# Replacements in a helical minibinder against a DUF2218 protein

The target was a DUF2218 domain-containing protein from Gammaproteobacteria. The site was a mostly helical surface that mixed basic and aromatic side chains.

Target sequence, possibly one domain of the full protein: MIATTTVKTATPSKYINRLCKHFAHKVTVQYDDNQGEVIFNVGKGLIAKMADGLIMTAEADTQENLATVIEIMDRHFVRVAWQEELTLSWTKPSV

Starting minibinder, 63 residues: MSAETIKSILDTAIQILKKILRRLRRERAKGKGGNKKKLSKAISIVKYLIEKLYKLLDKYENV

The two are predicted to dock like this:
């Protein structure tokens, strides 16, 4: 089960590094300037550069775990990018 | 003091500072040249405090 959100930003690498650096103190993370993968107990989060900014992906095996990964990714991204004053819209693929 | 109480206090302080920041930005957009300089300094101070409080909030969270 997955959900995604996209963010328009001129500085995607800044946010990838800030978000992943925060998570690396607490959980397993691999990242560079272009992408990051964060392994949670209940699923995983992905963040990657795209043409006009970045995309974040939440992955989990249940709806409850997916909602937890979404909440964690949303809360922390909004904090690292607080000056952008974002409200993120997470989209699940149609089944 | 519990971690949950500290997080609540920090979240509240951050929201108050964000409201103050929005008000300062509105006043600067309306303002005259002299006030614009003082408002810009106040805006920089408030932004700095918000950044510091977010860093502190991270210390009280598991993820």
């Amino acid at each position: 089960m997955i959900a995604t959100t996209t963010v328009k930003t001129a500085t995607p690498s800044k946010y990838i590094n800030r978000l992943c650096k925060h998570f690396a103190h607490k959980v397993t993370v691999q990242y560079d300037d272009n992408q990051g993968e964060v392994i949670f107990n209940v699923g995983k989060g992905l963040i990657a550069k795209m043409a006009d900014g970045l995309i974040m992906t939440a992955e989990a095996d249940t709806q409850e775990n997916l909602a937890t990964v979404i909440e964690i990714m949303d809360r922390h991204f909004v904090r690292v990018a607080w000056q952008e004053e974002l409200t993120l819209s997470w989209t699940k693929p149609s089944v | 003091m519990s971690a949950e109480t500290i997080k609540s206090i920090l979240d509240t302080a951050i929201q108050i500072l964000k409201k103050i920041l929005r008000r300062l930005r509105r006043e600067r957009a309306k303002g005259k040249g002299g006030n614009k300089k003082k408002l810009s300094k106040a805006i920089s101070i408030v932004k700095y405090l918000i950044e510091k409080l977010y860093k502190l909030l991270d210390k009280y969270e598991n993820v």

Target residues H22, F23, K26 and the loop residue V27 formed one part of the site, and I72, R75, H76, R79, W82 and Q83 formed the other. Every structure and binding effect described here was predicted by computation, not measured. Each step was built on and compared with the baseline, the best design up to that point.

## 1. E51L

Replacing E51 in the binder's second helix with leucine left the ranking about the same. The change exchanged a carboxylate for a hydrophobic branch. Neither the starting design nor this variant could be placed reliably on the target, so there were no dependable contacts to compare. The starting design remained the baseline.

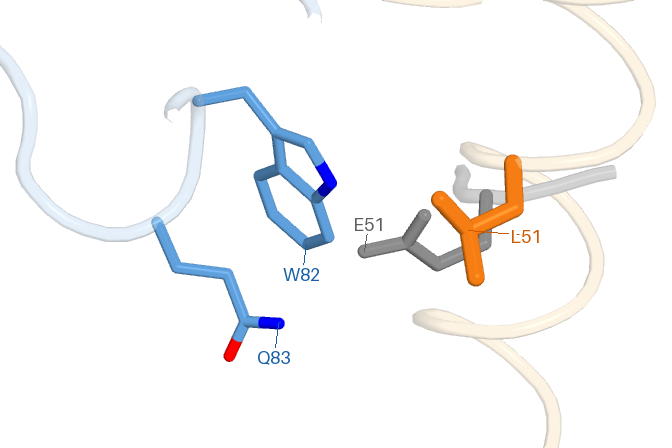
E51L is shown with the old side chain in gray, the new one in orange, and target W82 and Q83 in blue. Throughout, dashed lines are the polar contacts of just the one model drawn; the text follows the consensus of the predictions, so the two can differ.

## 2. Y54T and V63Y

Together, Y54T and V63Y ranked worse. The second helix gave up an aromatic ring for a small, beta-branched residue, while the last position of the C-terminal loop acquired a ring. With the binding mode uncertain before and after, contacts could not explain the result, and neither replacement was kept.

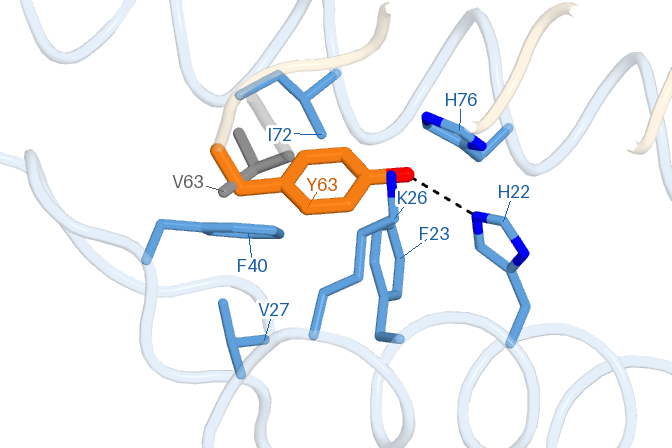
V63Y is shown near target H22, F23, K26, I72 and H76, with the old binder superposed on the new pose.

## 3. K18L and V63T

K18L with V63T gave a predicted loss. One removed a positive charge from the binder's first helix, and the other put a hydroxyl on the terminal side chain with little change in shape. The placement was still unreliable, and the effects of the two could not be separated. The baseline stood.

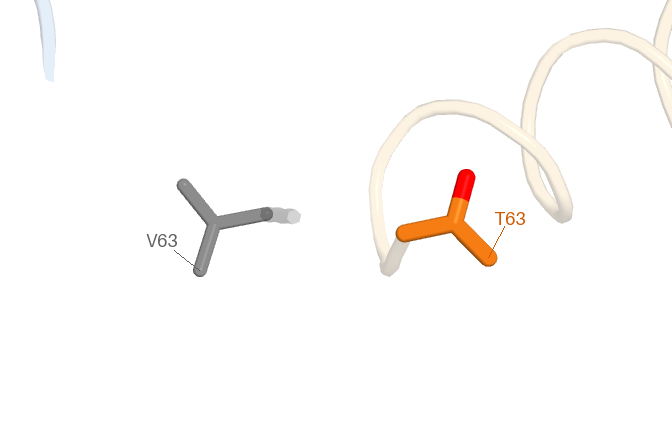
V63T is shown with the old binder superposed on the new pose and no target residue near enough to draw.

## 4. K47W and Y54M

The design carrying K47W and Y54M ranked below the baseline. These positions lay two turns apart on one face of the second helix, where a bulky indole replaced lysine and a flexible thioether replaced tyrosine. No trustworthy pose emerged to show which mattered, and both were dropped.

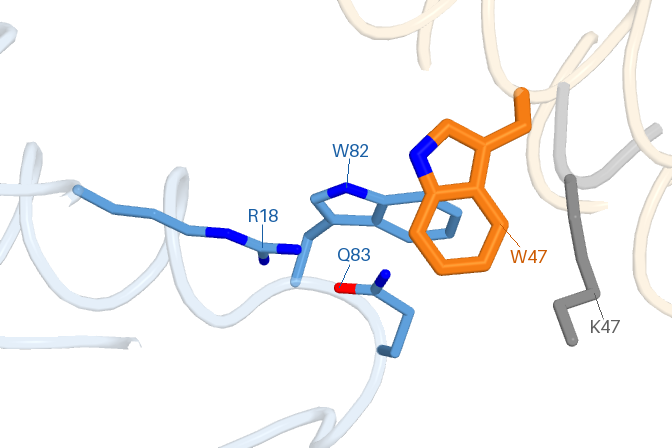
K47W is shown with target R18, W82 and Q83.

## 5. I50V and E51D

I50V and E51D made no appreciable difference to the ranking. Each shortened a side chain in the second helix by one carbon while preserving its character, hydrophobic at 50 and acidic at 51. The binder's position on the target remained unresolved, and the pair was not adopted at this step.

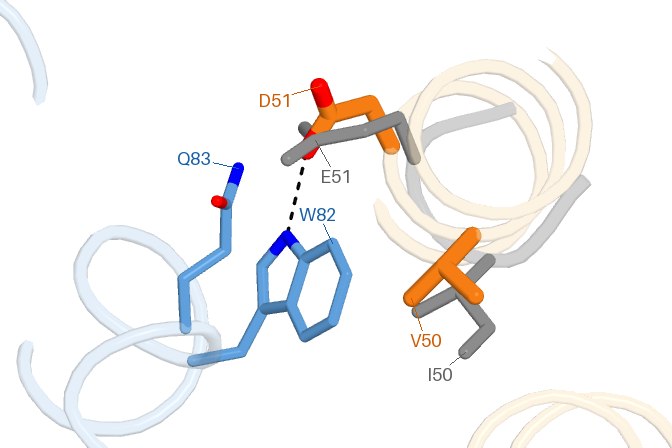
I50V and E51D are shown beside target W82 and Q83.

## 6. Y54D and E61K

A predicted loss followed Y54D and E61K. The first put a short acid in place of the helical tyrosine, and the second reversed a charge in the terminal loop. Again there was no reliable interface to read, and the baseline was unchanged. Threonine, methionine and aspartate at binder position 54 had now all appeared in worse designs. That hinted at a role for the tyrosine, although it had never been replaced alone.

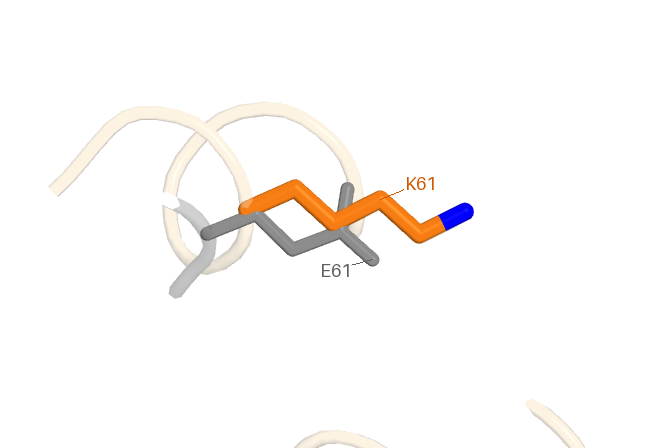
E61K is shown with the old binder overlaid on the new pose and no target residue within drawing range.

## 7. D58S

D58S ranked better and became the baseline. The binder now had a credible pose, in which S58, near the end of the second helix, made a backbone hydrogen bond with target K26.

As the only replacement, it could take the credit, but a backbone bond said little about why serine was preferred. An acid might have seemed well suited to such a basic site. My inference was that a small, neutral hydroxyl fitted this spot more easily than a carboxylate, which is costly to strip of water.

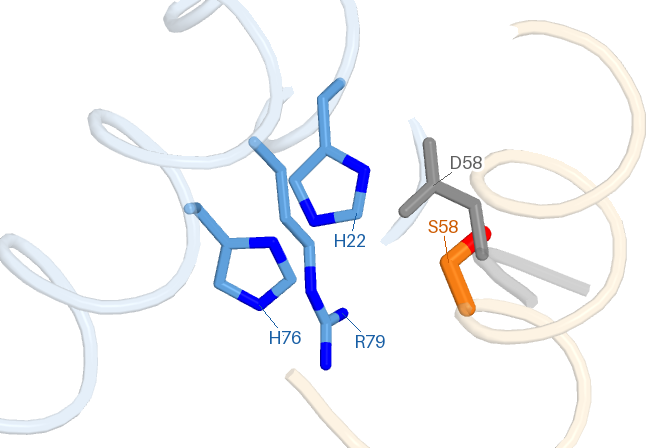
D58S is shown among target H22, H76 and R79.

## 8. I50V and K59S

Adding I50V and K59S produced a predicted gain, and both were carried forward. In the second helix, V50 rested against target W82 as the isoleucine had, while neither lysine nor serine at 59 held a persistent contact with the target. The new interaction was next door, where binder S58 gained a hydrogen bond to target R79.

Removing a lysine may have eased repulsion from the basic site and let this end of the helix settle. This step alone could not divide the credit between the two replacements.

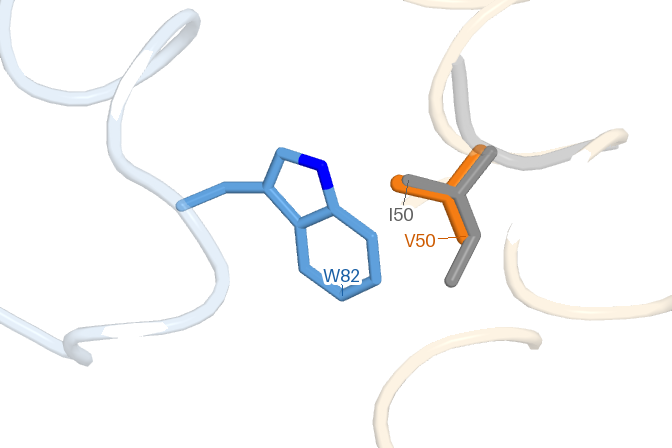
I50V is shown next to target W82.

## 9. E51D and N62P

With E51D and N62P the design ranked better, and both joined the baseline. Binder E51 had lain against target W82 and hydrogen-bonded to it; the shorter D51 kept the bond but lost the packing. In the terminal loop, P62 only grazed target K26, as the asparagine had. Meanwhile, binder S58 gained a hydrogen bond to target H76 and lost its backbone bond with K26.

Proline restricts the backbone and may have steadied the loop in a useful shape. E51D had been part of an unchanged ranking in step 5, but that design lacked a reliable pose, so the comparison could not establish proline as the cause.

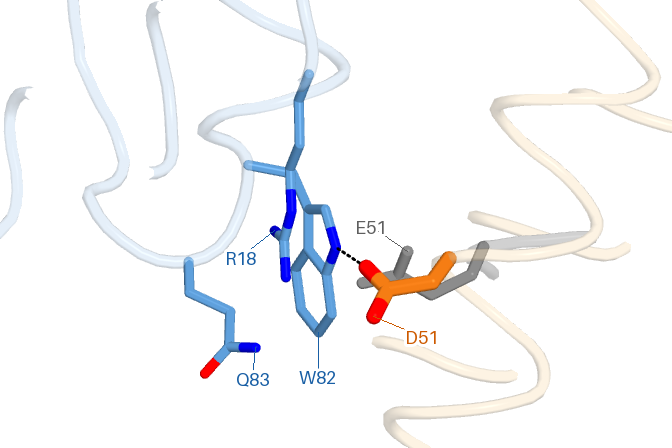
E51D is shown with target R18, W82 and Q83.

## 10. K47A

K47A ranked about level with the baseline and was not kept. The lysine, in the second helix, had leaned on target W82, and alanine still did so. This suggested that the part of the side chain nearest the backbone was enough for the contact, and that the charged tip added little.

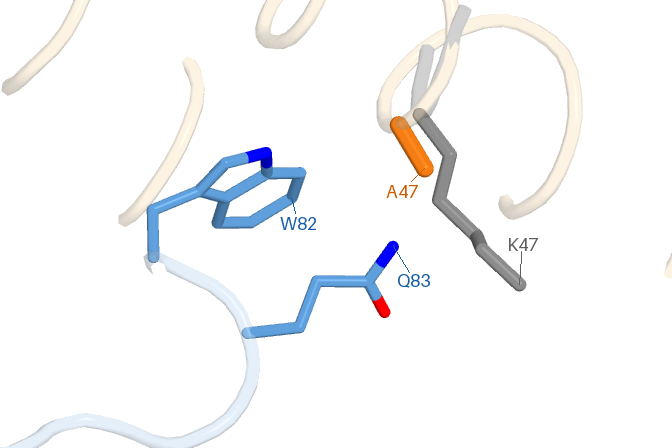
K47A is shown beside target W82 and Q83.

## 11. V50I

Restoring isoleucine with V50I brought neither a predicted gain nor a loss. Both side chains met target W82, so this helical position apparently accepted either branched hydrophobic residue. The result also pointed to K59S as the likelier source of the gain in step 8, though the surrounding sequence had since changed. The baseline retained V50.

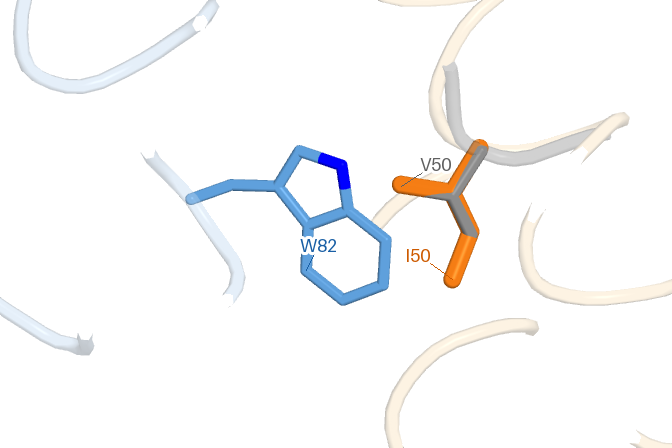
V50I is shown against target W82.

## 12. T12P and K36P

The double replacement T12P and K36P ranked worse. Position 12 in the binder's first helix and position 36 in its second had no sustained contact with the target, before or after. Binder S58 regained its backbone hydrogen bond with target K26, which did not account for a loss.

A cost to the binder's own fold seemed more likely, because proline lacks the amide hydrogen needed for helical hydrogen bonding. Neither proline was tested alone, and neither was kept.

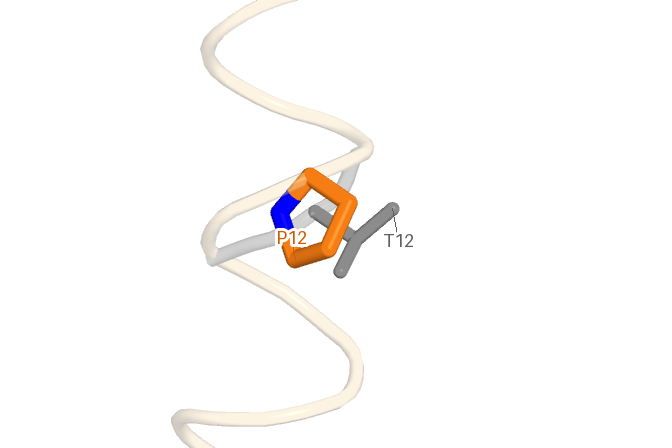
T12P is shown with no target residue close enough to include.

## 13. K37A and K47A

The ranking hardly moved with K37A and K47A, both in the second helix. Position 37 had no lasting target contact in either form, and A47 preserved the packing against target W82. Binder D51 picked up a salt bridge with target R18, without an overall benefit.

Removing positive charge was therefore not enough in itself. If charge mattered at binder position 59, the effect was probably local. Both lysines stayed in the baseline.

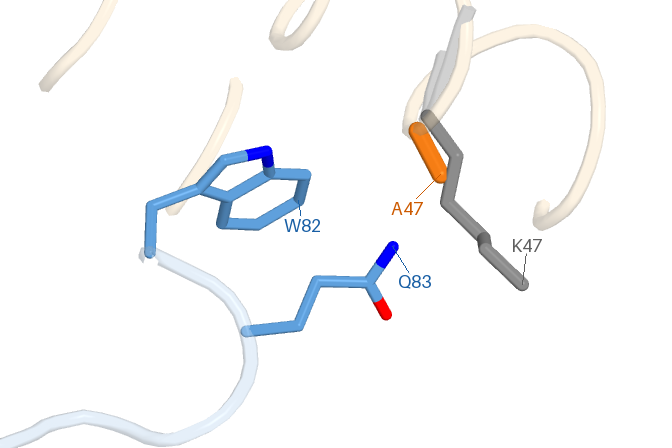
K47A is shown near target W82 and Q83.

## 14. S59R and E61Q

S59R and E61Q caused a large predicted loss. In the baseline, S59 at the end of the second helix only brushed target K26. E61 in the loop was much more involved: it formed salt bridges with target R75 and R79, lay against R75, and made a backbone hydrogen bond with K26. After the replacements, the binder could no longer be placed with confidence.

Glutamine has roughly the shape of glutamate but cannot form those salt bridges, and arginine brought positive charge back near a basic surface. Either or both could have undone the pose, and the pair was discarded.

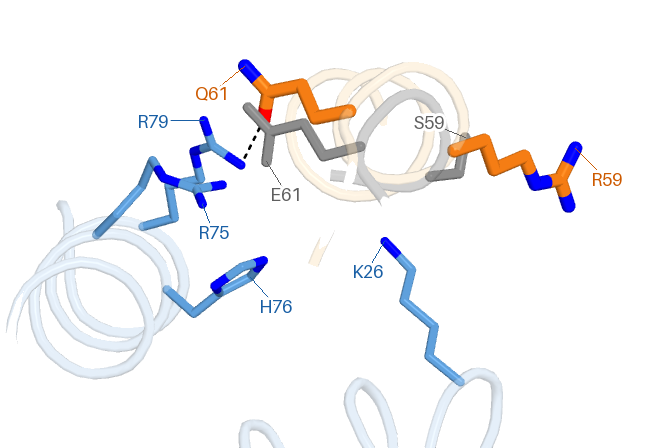
S59R and E61Q are shown with target K26, R75, H76 and R79.

## 15. D51Y and L57Y

Placing two tyrosines in the second helix, D51Y and L57Y, ranked far worse. Position 51 lost its hydrogen bond to target W82, and the new ring lay against target R18 and V80 instead. Y57 still contacted target R79, as leucine had, but binder E61 lost its packing against target R75.

The extra bulk may have shifted the helix enough to disturb both the tryptophan contact and the loop. How much each tyrosine contributed was unknown, and the baseline kept D51 and L57.

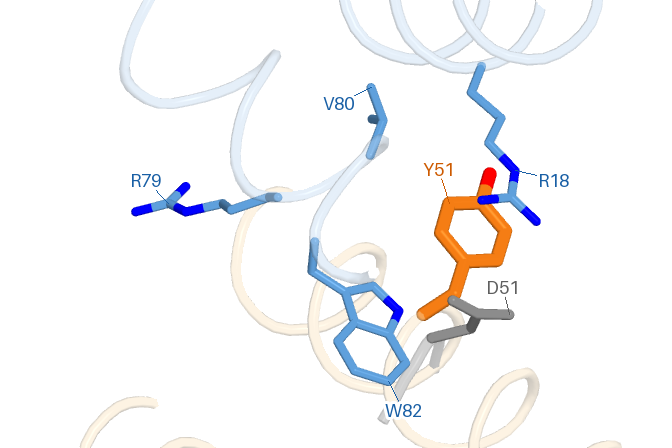
D51Y is shown among target R18, R79, V80 and W82.

## 16. L57F and E61D

L57F with E61D gave a predicted loss. The helical F57 maintained leucine's contact with target R79. In the loop, D61 retained the salt bridges to target R75 and R79 and the backbone bond with K26, but traded packing against R75 for packing and a hydrogen bond with H76. Binder D51 also gained a salt bridge to target R18.

These contacts did not readily explain the loss. The shorter acid might have strained the loop, or the ring might have fitted less well than leucine, which would agree with step 15. Neither replacement was retained.

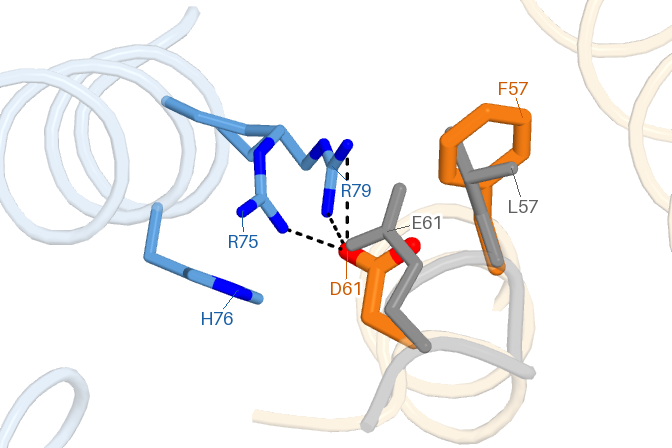
L57F and E61D are shown beside target R75, H76 and R79.

## 17. L21V and S58D

The combination of L21V and S58D ranked far worse and was dropped. L21 had reached from the binder's first helix to rest on target W82, whereas the shorter valine made only glancing contact. At 58, serine's hydrogen bonds to target H76 and R79 gave way to a salt bridge with R79, a backbone bond with K26, and packing and a hydrogen bond with H22.

Aspartate thus found partners, yet step 7 had favored serine in a direct comparison. The new contacts may not have repaid the cost of desolvating the acid, and looser packing around W82 could also have contributed.

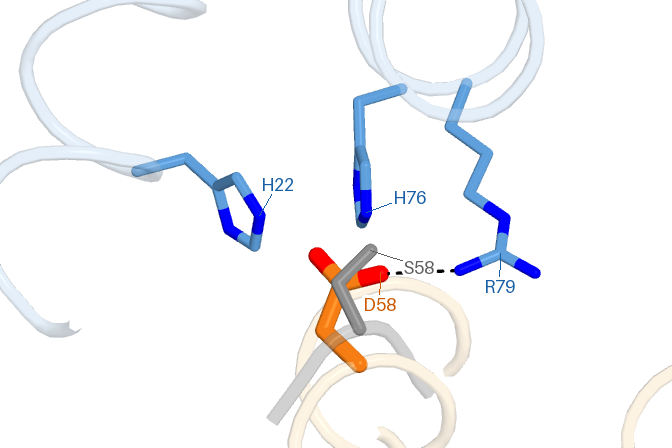
S58D is shown with target H22, H76 and R79.

## The resulting design

The best design was the baseline reached in step 9, carrying I50V, E51D, D58S, K59S and N62P. It ranked far better than the start, and its interface was predicted with confidence.

Final sequence: MSAETIKSILDTAIQILKKILRRLRRERAKGKGGNKKKLSKAISIVKYLVDKLYKLLSSYEPV

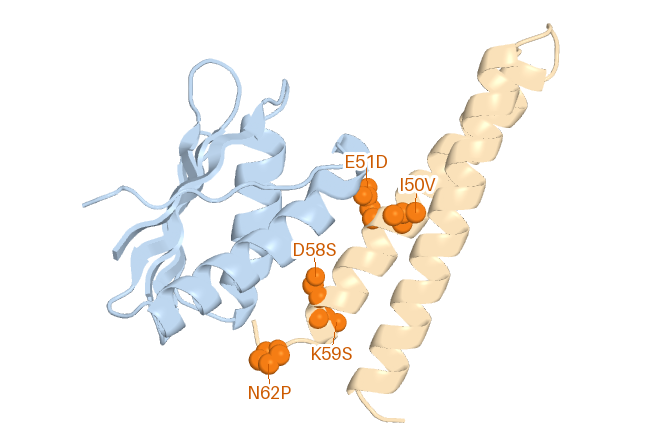
The whole final complex is shown with the target in pale blue, the binder in pale orange, and side chains that differ from the start as orange spheres.

## What this target wanted from a binder

The predictions favored a binder that surrounded target W82 with nonpolar surface. Binder K18 and L21 supplied it from the first helix and K47, V50 and Y54 from the second, while D51 added a hydrogen bond. Alanine sufficed at 47, and valine and isoleucine served about equally at 50. Y54 also joined L57 against target R79, linking the tryptophan patch to the basic one.

At the basic patch, the predictions favored a small, neutral hydrogen-bonding residue at binder position 58, where serine engaged target H76 and R79, and a glutamate at 61 to pair with R75 and R79. Binder V63 finished the interface by resting on target I72 and making a backbone hydrogen bond with H76. Serine at 59 and proline at 62 accompanied predicted gains despite little direct contact.

The clearest thing to avoid was aspartate at binder position 58. The other warnings came from paired replacements and were less certain individually: losing the tyrosine at 54, shortening L21, putting aromatic rings at 51 or 57, neutralizing or shortening E61, placing a positive charge at 59, and introducing proline into the helices.